# Fitting a helical minibinder to a YHS domain protein

The target was a YHS domain protein from Legionellaceae. Its binding site combined a helical region rich in phenylalanine and leucine with neighboring loops and a hydrophobic patch on its strands.

Target sequence: MRNLRSGCIFLVSFFSLIFNLHAAKAFETQALGANGYDLVAYQTDDKAVPGSSDFFSFNNGVTYLFATQSHKDLFDKNPMKYLPAYGGYCAMAMTLGKKHPTDPQAFLVVDGKLYLNKAKVRDKWLQDIPGHIKKADAIWEKIKDTDPAKL

Starting binder, 79 residues: MSEEERREEQRRLNAEAEELLEEMQRLQEEQARLLAAMAASSGADEAELDARAETLGEKQVDWMKRLIRYILRARANNA

Co-folded model of the target and the binder:
């Protein structure tokens, strides 16, 4: 964020998107992608690592945190490499047409793609990884723009 | 953490949220003035306007870090 026009454009766009809500509740509802866990660390370290407020990026309306400057830089160069499947919703629940939250510790990287799950369904996910991915991929294409509450 | 400690932290969180909102408003006003100055400029003061934009950008990034710390503290206090 050292380019003068990039610095201004970044925060003009960000503030425009979030509008100026008056209540502390608006701040508390601001979601962090992947529960604030470092998306790059899943790929480089095969570990669930909490991100830091010191290293963040804004991508498609979502704030992501990183444990290091190096991880933030890697993400910024190629976000698509590190973004999780299914918008970061539970992969096993996606096979059932649901958008559920995840446990950052319940993850698997398959062929360079991050899949997140709830802890209690991780074992079922592992029973047929290729089959679950195929099913979840097909369902995701149908519901990716659908409000979780409608599913 | 004791219930008294949670209540004290909640009071600190409420005060921080108010400060975050006030600073956000100040930064938005500064941004509006800067954009207006850039739109009115004939180019003679472009270097000064660029310097002001860089400083404002740094303040906005620092505000974002402060907001993220607030979010993490609030989540921990509600855990």
């Amino acid at each position: 964020m050292r380019n003068l026009r990039s610095g201004c454009i970044f925060l003009v766009s960000f503030f425009s998107l979030i509008f100026n809500l008056h209540a502390a509740k608006a701040f508390e509802t601001q979601a962090l992608g992947a529960n604030g866990y470092d998306l790059v660390a899943y790929q480089t370290d095969d570990k669930a690592v909490p991100g830091s407020s010191d290293f963040f990026s804004f991508n498609n309306g979502v704030t992501y945190l990183f444990a290091t400057q190096s991880h933030k830089d890697l993400f910024d160069k190629n976000p698509m490499k590190y973004l999780p499947a299914y918008g970061g919703y539970c992969a096993m629940a996606m096979t059932l047409g649901k958008k559920h939250p995840t446990d950052p510790q319940a993850f698997l990287v398959v062929d360079g793609k991050l899949y997140l799950n709830k802890a209690k369904v991780r074992d079922k996910w592992l029973q047929d990884i290729p089959g679950h991915i195929k099913k979840a991929d097909a369902i995701w294409e149908k519901i990716k723009d659908t409000d979780p509450a409608k599913l | 953490m004791s219930e008294e400690e949670r209540r004290e932290e909640q009071r600190r969180l409420n005060a921080e949220a108010e400060e975050l909102l006030e600073e956000m408003q100040r930064l938005q006003e500064e941004q509006a003035r800067l954009l207006a100055a850039m739109a009115a400029s004939s180019g003679a003061d472009e270097a000064e306007l660029d310097a002001r934009a860089e400083t404002l950008g740094e303040k906005q990034v620092d505000w974002m870090k402060r907001l993220i710390r607030y979010i993490l503290r609030a989540r921990a206090n509600n855990a």

The binder met this site with two helices. Each step edited the baseline, meaning the best design so far, and was compared with it. All structures and binding effects described here came from computation rather than measurement. Residues belong to the binder unless identified as the target's.

## The far end of helix 2, near target Phe27 and Leu32

Scoring Ala74 to Arg suggested better predicted binding to the target. Alanine had only grazed target Glu28, whereas arginine lay against it and hydrogen-bonded to the backbone of target Phe27 and Gln30. A long side chain tipped with hydrogen-bond donors suits exposed backbone carbonyls, which may explain the gain. The binder also shifted, making new contacts that included Ile68 with target Thr63. Arg74 joined the baseline.

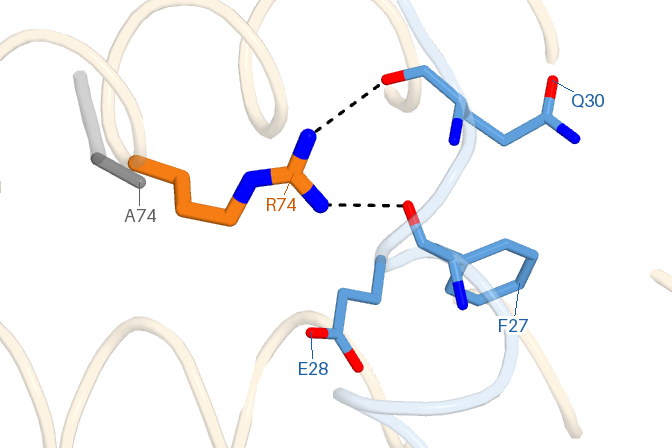
Ala74 to Arg beside target Phe27, Glu28 and Gln30, with the old side chain gray, the new one orange and target residues blue. These views use one predicted model apiece and draw its polar contacts as dashes; the text goes by what most predictions agree on, which may be fewer bonds.

The predicted outcome for Arg75 to Tyr, relative to the baseline, was a large loss. Arginine had hydrogen-bonded to the backbone of target Asn35, in a loop. With tyrosine, the binder could not be placed reliably, so losing that bond was only a possible cause. The edit was set aside.

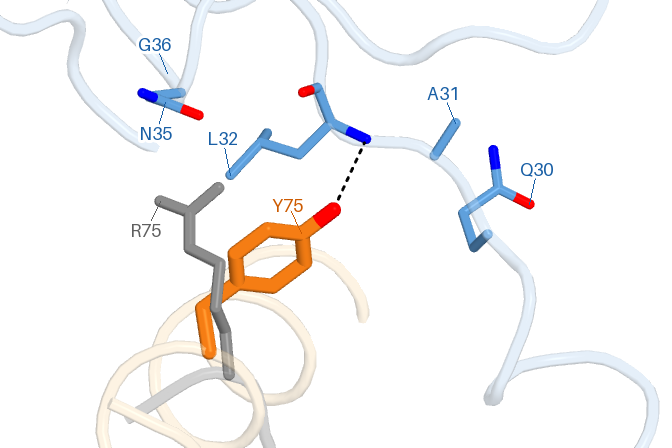
Arg75 to Tyr beside target Gln30, Leu32 and Asn35.

Modeling suggested that, with Leu67 to Phe and Arg75 to Tyr together, the binder gained affinity. Leu67 had touched target Phe27, and the larger phenylalanine also reached target Leu21 and Gln30. In a shifted pose, Tyr75 rested against target Asn35 and hydrogen-bonded to the backbone of target Leu32, replacing arginine's bond.

Since tyrosine alone had fared badly, Phe67 made the difference in its presence, perhaps by seating the helix where tyrosine could fit. Whether Phe67 would have helped alone was untested. Both edits were carried forward.

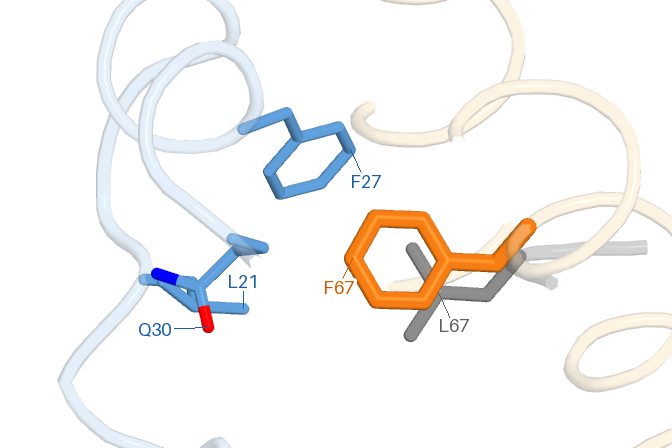
Leu67 to Phe among target Leu21, Phe27 and Gln30.

Evaluating Tyr70 to Trp gave a prediction of much poorer binding. Either ring lay against target Phe27, but elsewhere some contacts formed and others broke, including Trp63 with target Ile18 and Met24 with target Leu21. The bulkier indole may have disturbed the surrounding fit. Tyr70 stayed.

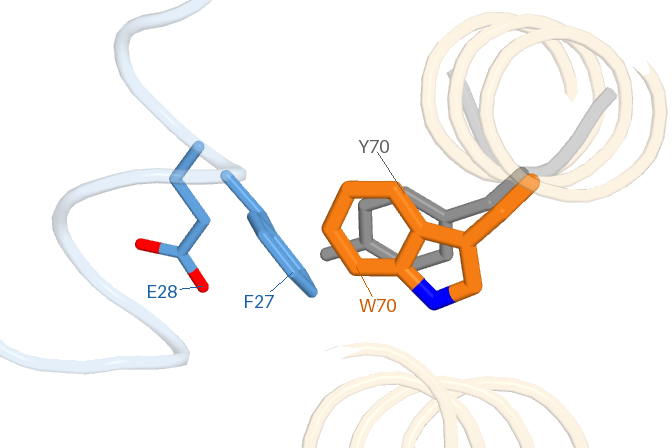
Tyr70 to Trp next to target Phe27 and Glu28.

For Ile68 to Gln, the computed outcome was a heavy loss. Isoleucine had nestled among target Leu32, Ser53, Phe56, Thr63 and Leu65, and the glutamine variant had no dependable pose. Burying an amide without hydrogen-bond partners is costly, so this largely hydrophobic patch probably suited isoleucine, which was kept.

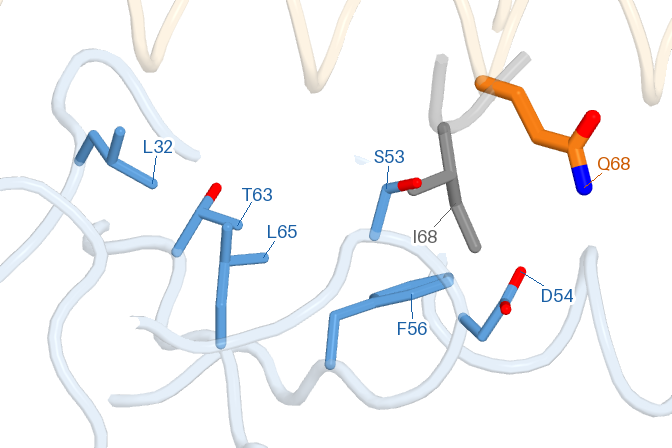
Ile68 to Gln among target Leu32, Ser53, Phe56, Thr63 and Leu65.

Modeling indicated that, upon changing Tyr75 to Phe, the binder lost much of its affinity. The edit removed only the hydroxyl, yet no convincing bound arrangement remained. This suggested that tyrosine's hydrogen bond to the backbone of target Leu32 mattered, beyond the ring's contact with target Asn35. The baseline kept Tyr75.

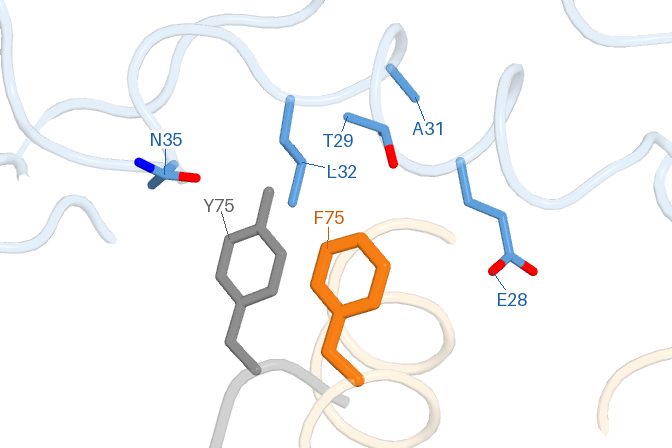
Tyr75 to Phe near target Ala31, Leu32 and Asn35.

## The start and middle of helix 2

Scoring Glu58 to Lys pointed to far poorer predicted binding. Glutamate had made no persistent contact with the target, and the lysine variant could not be positioned with confidence, so contacts did not explain the result. Reversing the charge might have affected the binder's own helix or longer-range electrostatics. The edit was dropped.

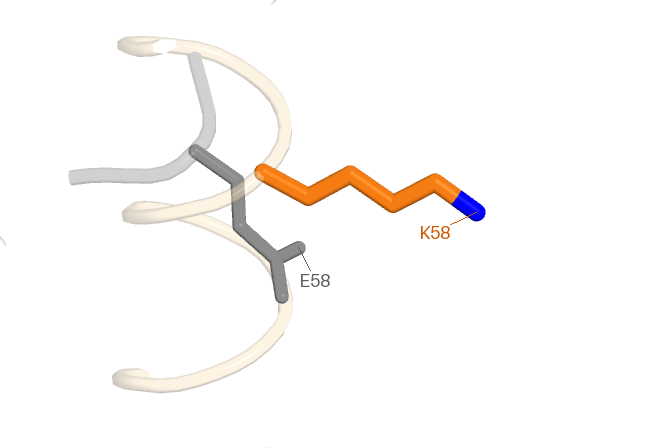
Glu58 to Lys, with no target residue near enough to be drawn.

Against the baseline, Met64 to Leu was a large predicted loss. Methionine had fitted among target Phe14, Phe56 and Phe58, bridging helix and strand residues, while leucine left the pose uncertain. Both are hydrophobic, but methionine's flexible, unbranched chain and polarizable sulfur may have suited these rings better. Met64 remained.

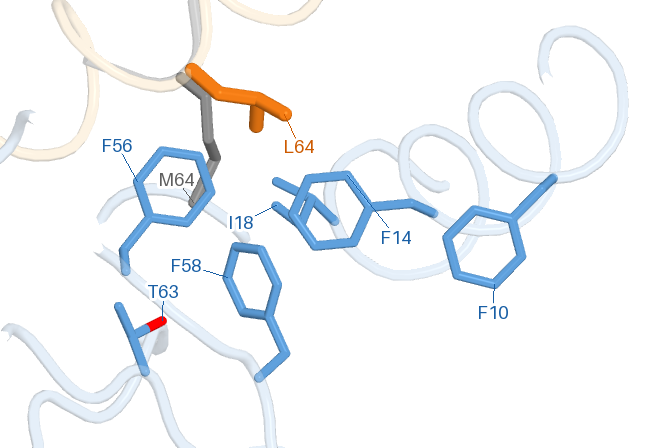
Met64 to Leu amid target Phe10, Phe14, Phe56 and Phe58.

With Gln60 to Met, modeling suggested that affinity fell sharply. Glutamine had contacted target Phe10, Leu11 and Phe15 while hydrogen-bonding to the backbone of target Leu11. Methionine, which yielded no trustworthy pose, is similar in size but has no side-chain donor. The amide therefore seemed useful even in these greasy surroundings, and it was retained.

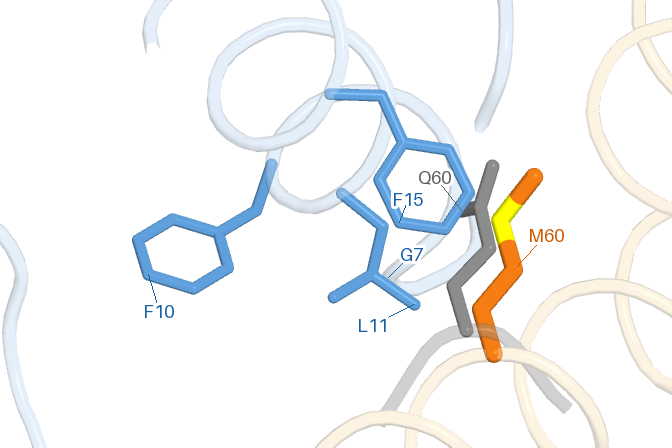
Gln60 to Met beside target Phe10, Leu11 and Phe15.

Assessing Val61 to Leu predicted much weaker binding. The side chain moved from target Phe10 to target Phe56. Although Tyr75 gained packing against target Leu32, Ile68 parted from target Leu32 and Thr63, and Asp50 from target Arg5. The longer leucine may have nudged the helix out of its seat. The baseline was unchanged.

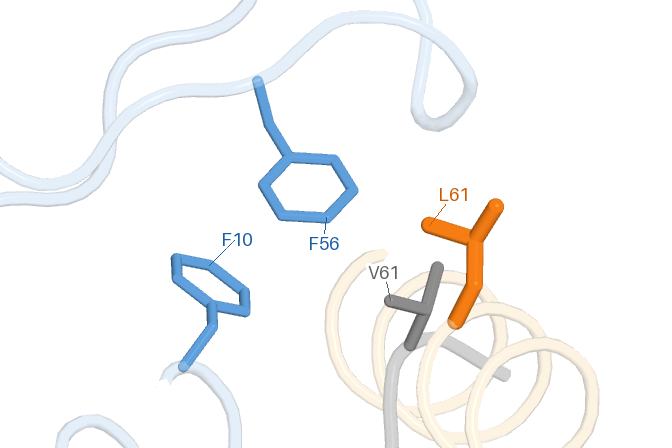
Val61 to Leu with target Phe10 and Phe56.

The modeled outcome for Asp50 to Glu was a steep loss. Aspartate had formed a salt bridge with target Arg5, whereas glutamate found no lasting partner. Farther along, Leu72 lost its contact with target Leu32, as did Ile68. The charge was the same, so the extra methylene presumably changed the geometry unfavorably. Asp50 was kept.

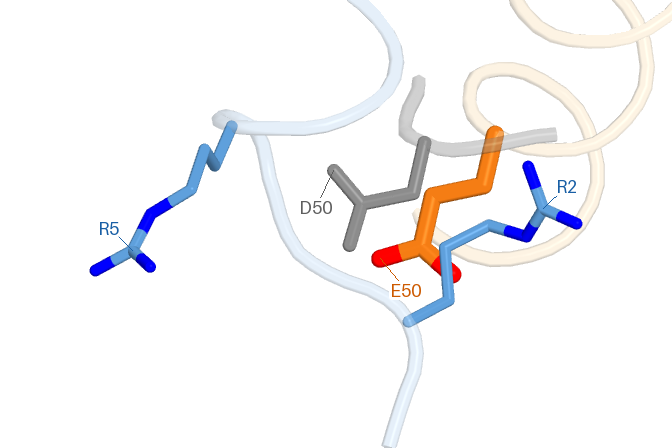
Asp50 to Glu near target Arg2 and Arg5.

## Both helices, around target Phe27 and Phe15

Modeling suggested that, upon pairing Leu20 to Val with Tyr75 to Ser, the binder lost affinity. On helix 1, valine still met target Phe27 as leucine had. On helix 2, serine kept neither tyrosine's bond to the backbone of target Leu32 nor its packing against target Asn35. Serine's hydroxyl probably lacked the reach, but the effects of the two edits could not be separated. Neither was adopted.

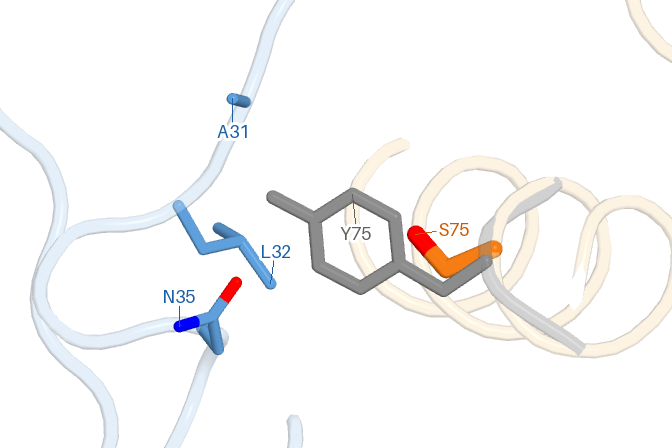
Tyr75 to Ser alongside target Ala31, Leu32 and Asn35.

Scoring Tyr70 to Leu predicted far weaker binding. Where tyrosine had sat against target Phe27, leucine only brushed target Phe27 and Gln30. The binder shifted, and helix 1 lost contacts with target Leu21 and Ala24. Taken with the tryptophan result, this implied a need for tyrosine's particular size and shape, so it stayed.

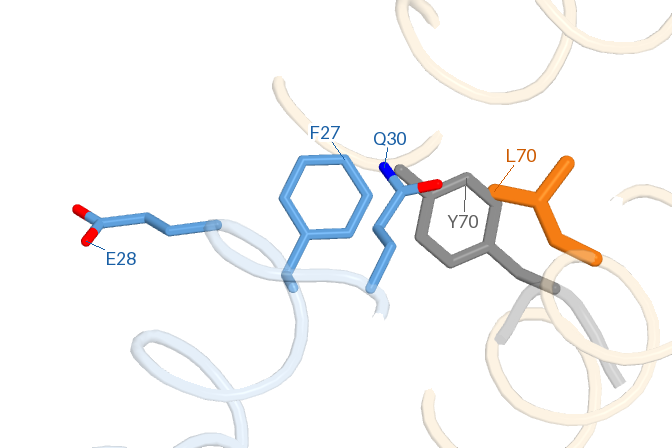
Tyr70 to Leu near target Phe27, Glu28 and Gln30.

The predicted outcome for Leu20 to Tyr combined with Leu27 to Trp was a large loss. These helix 1 leucines had touched target Phe27 and Phe15, respectively, and neither replacement held a stable contact. Arg74 gained a salt bridge to target Glu28, but the binder's Leu21 separated from target Ala23 and Ala24. One or both rings may have been too bulky, and both edits were discarded.

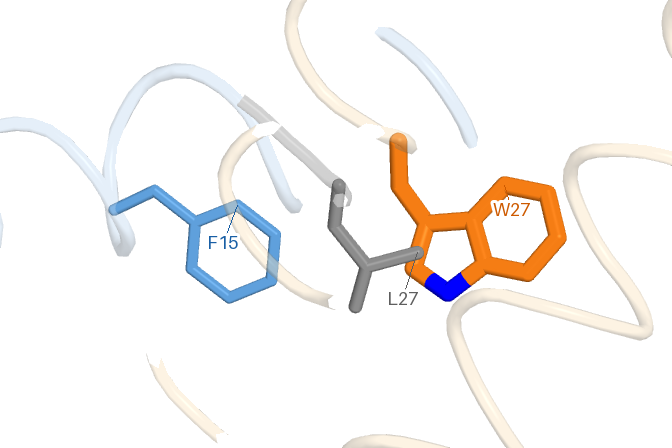
Leu27 to Trp with target Phe15.

Upon changing Gln28 to Leu, the binder's modeled affinity dropped greatly. This helix 1 glutamine had leaned on target Phe15, and the leucine variant could not be reliably placed. Leucine would ordinarily suit a phenylalanine neighbor, so the contacts offered no clear explanation. Gln28 remained.

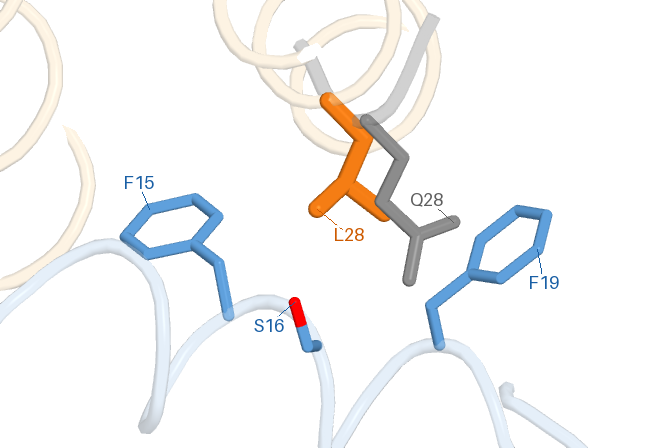
Gln28 to Leu beside target Phe15, Ser16 and Phe19.

## The surfaces facing target Phe56 and Leu11

Evaluating Val61 to Thr gave a prediction of better binding. This helix 2 position exchanged its contact with target Phe10 for one with target Phe56. Leucine had made the same exchange and fared badly, so that alone could not explain the gain. Threonine retained valine's compact, beta-branched shape, which may have spared the Ile68 contacts lost with leucine. Why it surpassed valine was unclear. Thr61 entered the baseline.

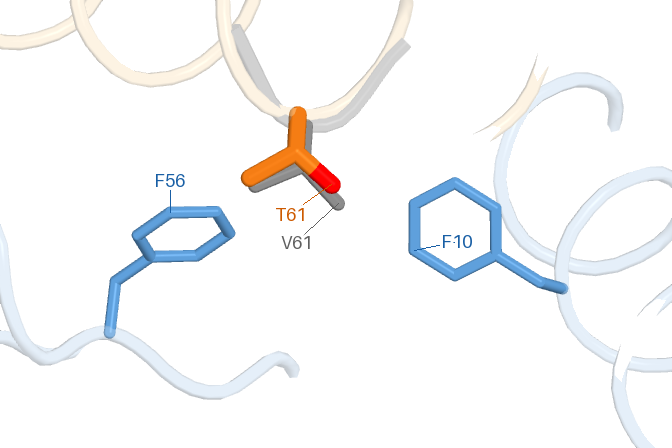
Val61 to Thr with target Phe10 and Phe56.

The computed outcome for Leu34 to Ile, compared with this baseline, was roughly a wash. Leucine, on helix 1, had only skimmed target Leu11, and isoleucine made no consistent contact. Leu56 also lost touch with target Leu11, apparently at little cost. Leu34 was kept.

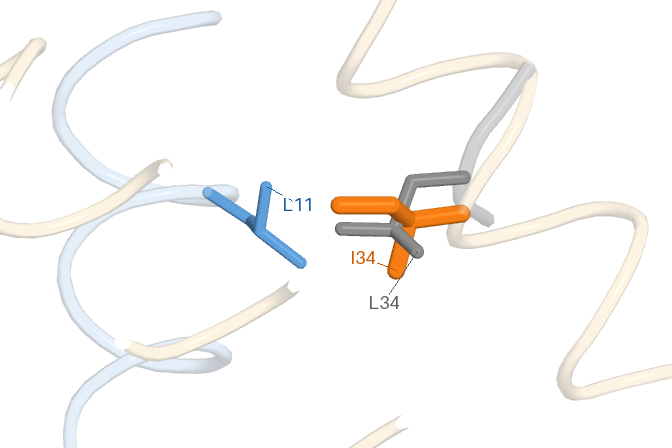
Leu34 to Ile near target Leu11.

## The interface as a whole

The best design carried Val61 to Thr, Leu67 to Phe, Ala74 to Arg and Arg75 to Tyr, all on helix 2. It was predicted to bind far better than the starting design, with a confidently modeled interface.

Final sequence: MSEEERREEQRRLNAEAEELLEEMQRLQEEQARLLAAMAASSGADEAELDARAETLGEKQTDWMKRFIRYILRRYANNA

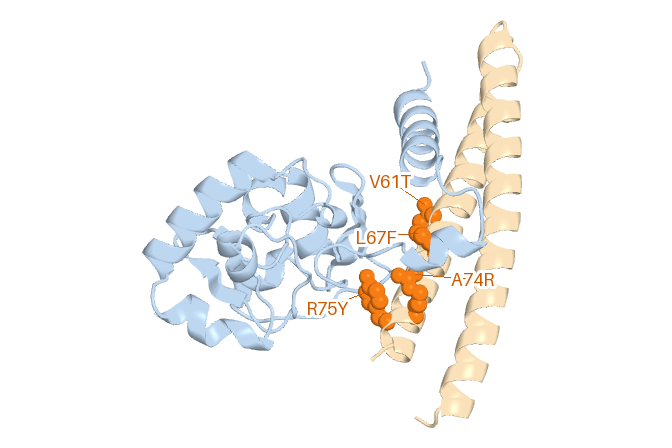
The final complex, with the target pale blue, the binder pale orange and side chains that differ from the start as orange spheres.

The predictions favored a closely fitted hydrophobic center on helix 2. Flexible Met64 lay among target Phe14, Phe56 and Phe58, while nonpolar Ile68 covered the patch around target Leu32 and Leu65. The rings of Trp63, Phe67 and Tyr70 gathered around target Phe27, joined by Leu20 and Leu21 from helix 1.

Around that center, the predictions favored polar side chains able to reach the target's backbone: arginine at 74 and, in the company of Phe67, tyrosine at 75. They also preferred compact threonine at 61, glutamine at 28 and 60, aspartate at 50 and glutamate at 58.

They argued against an amide at 68, leucine at 61 or 64, tryptophan or leucine at 70, removing the hydroxyl at 75, large rings at 20 and 27 together, and reversing the charge at 58. Although much of the site was hydrophobic, making Gln28 or Gln60 nonpolar sharply weakened predicted binding, so matching shape and hydrogen bonding appeared to matter more than adding hydrophobicity.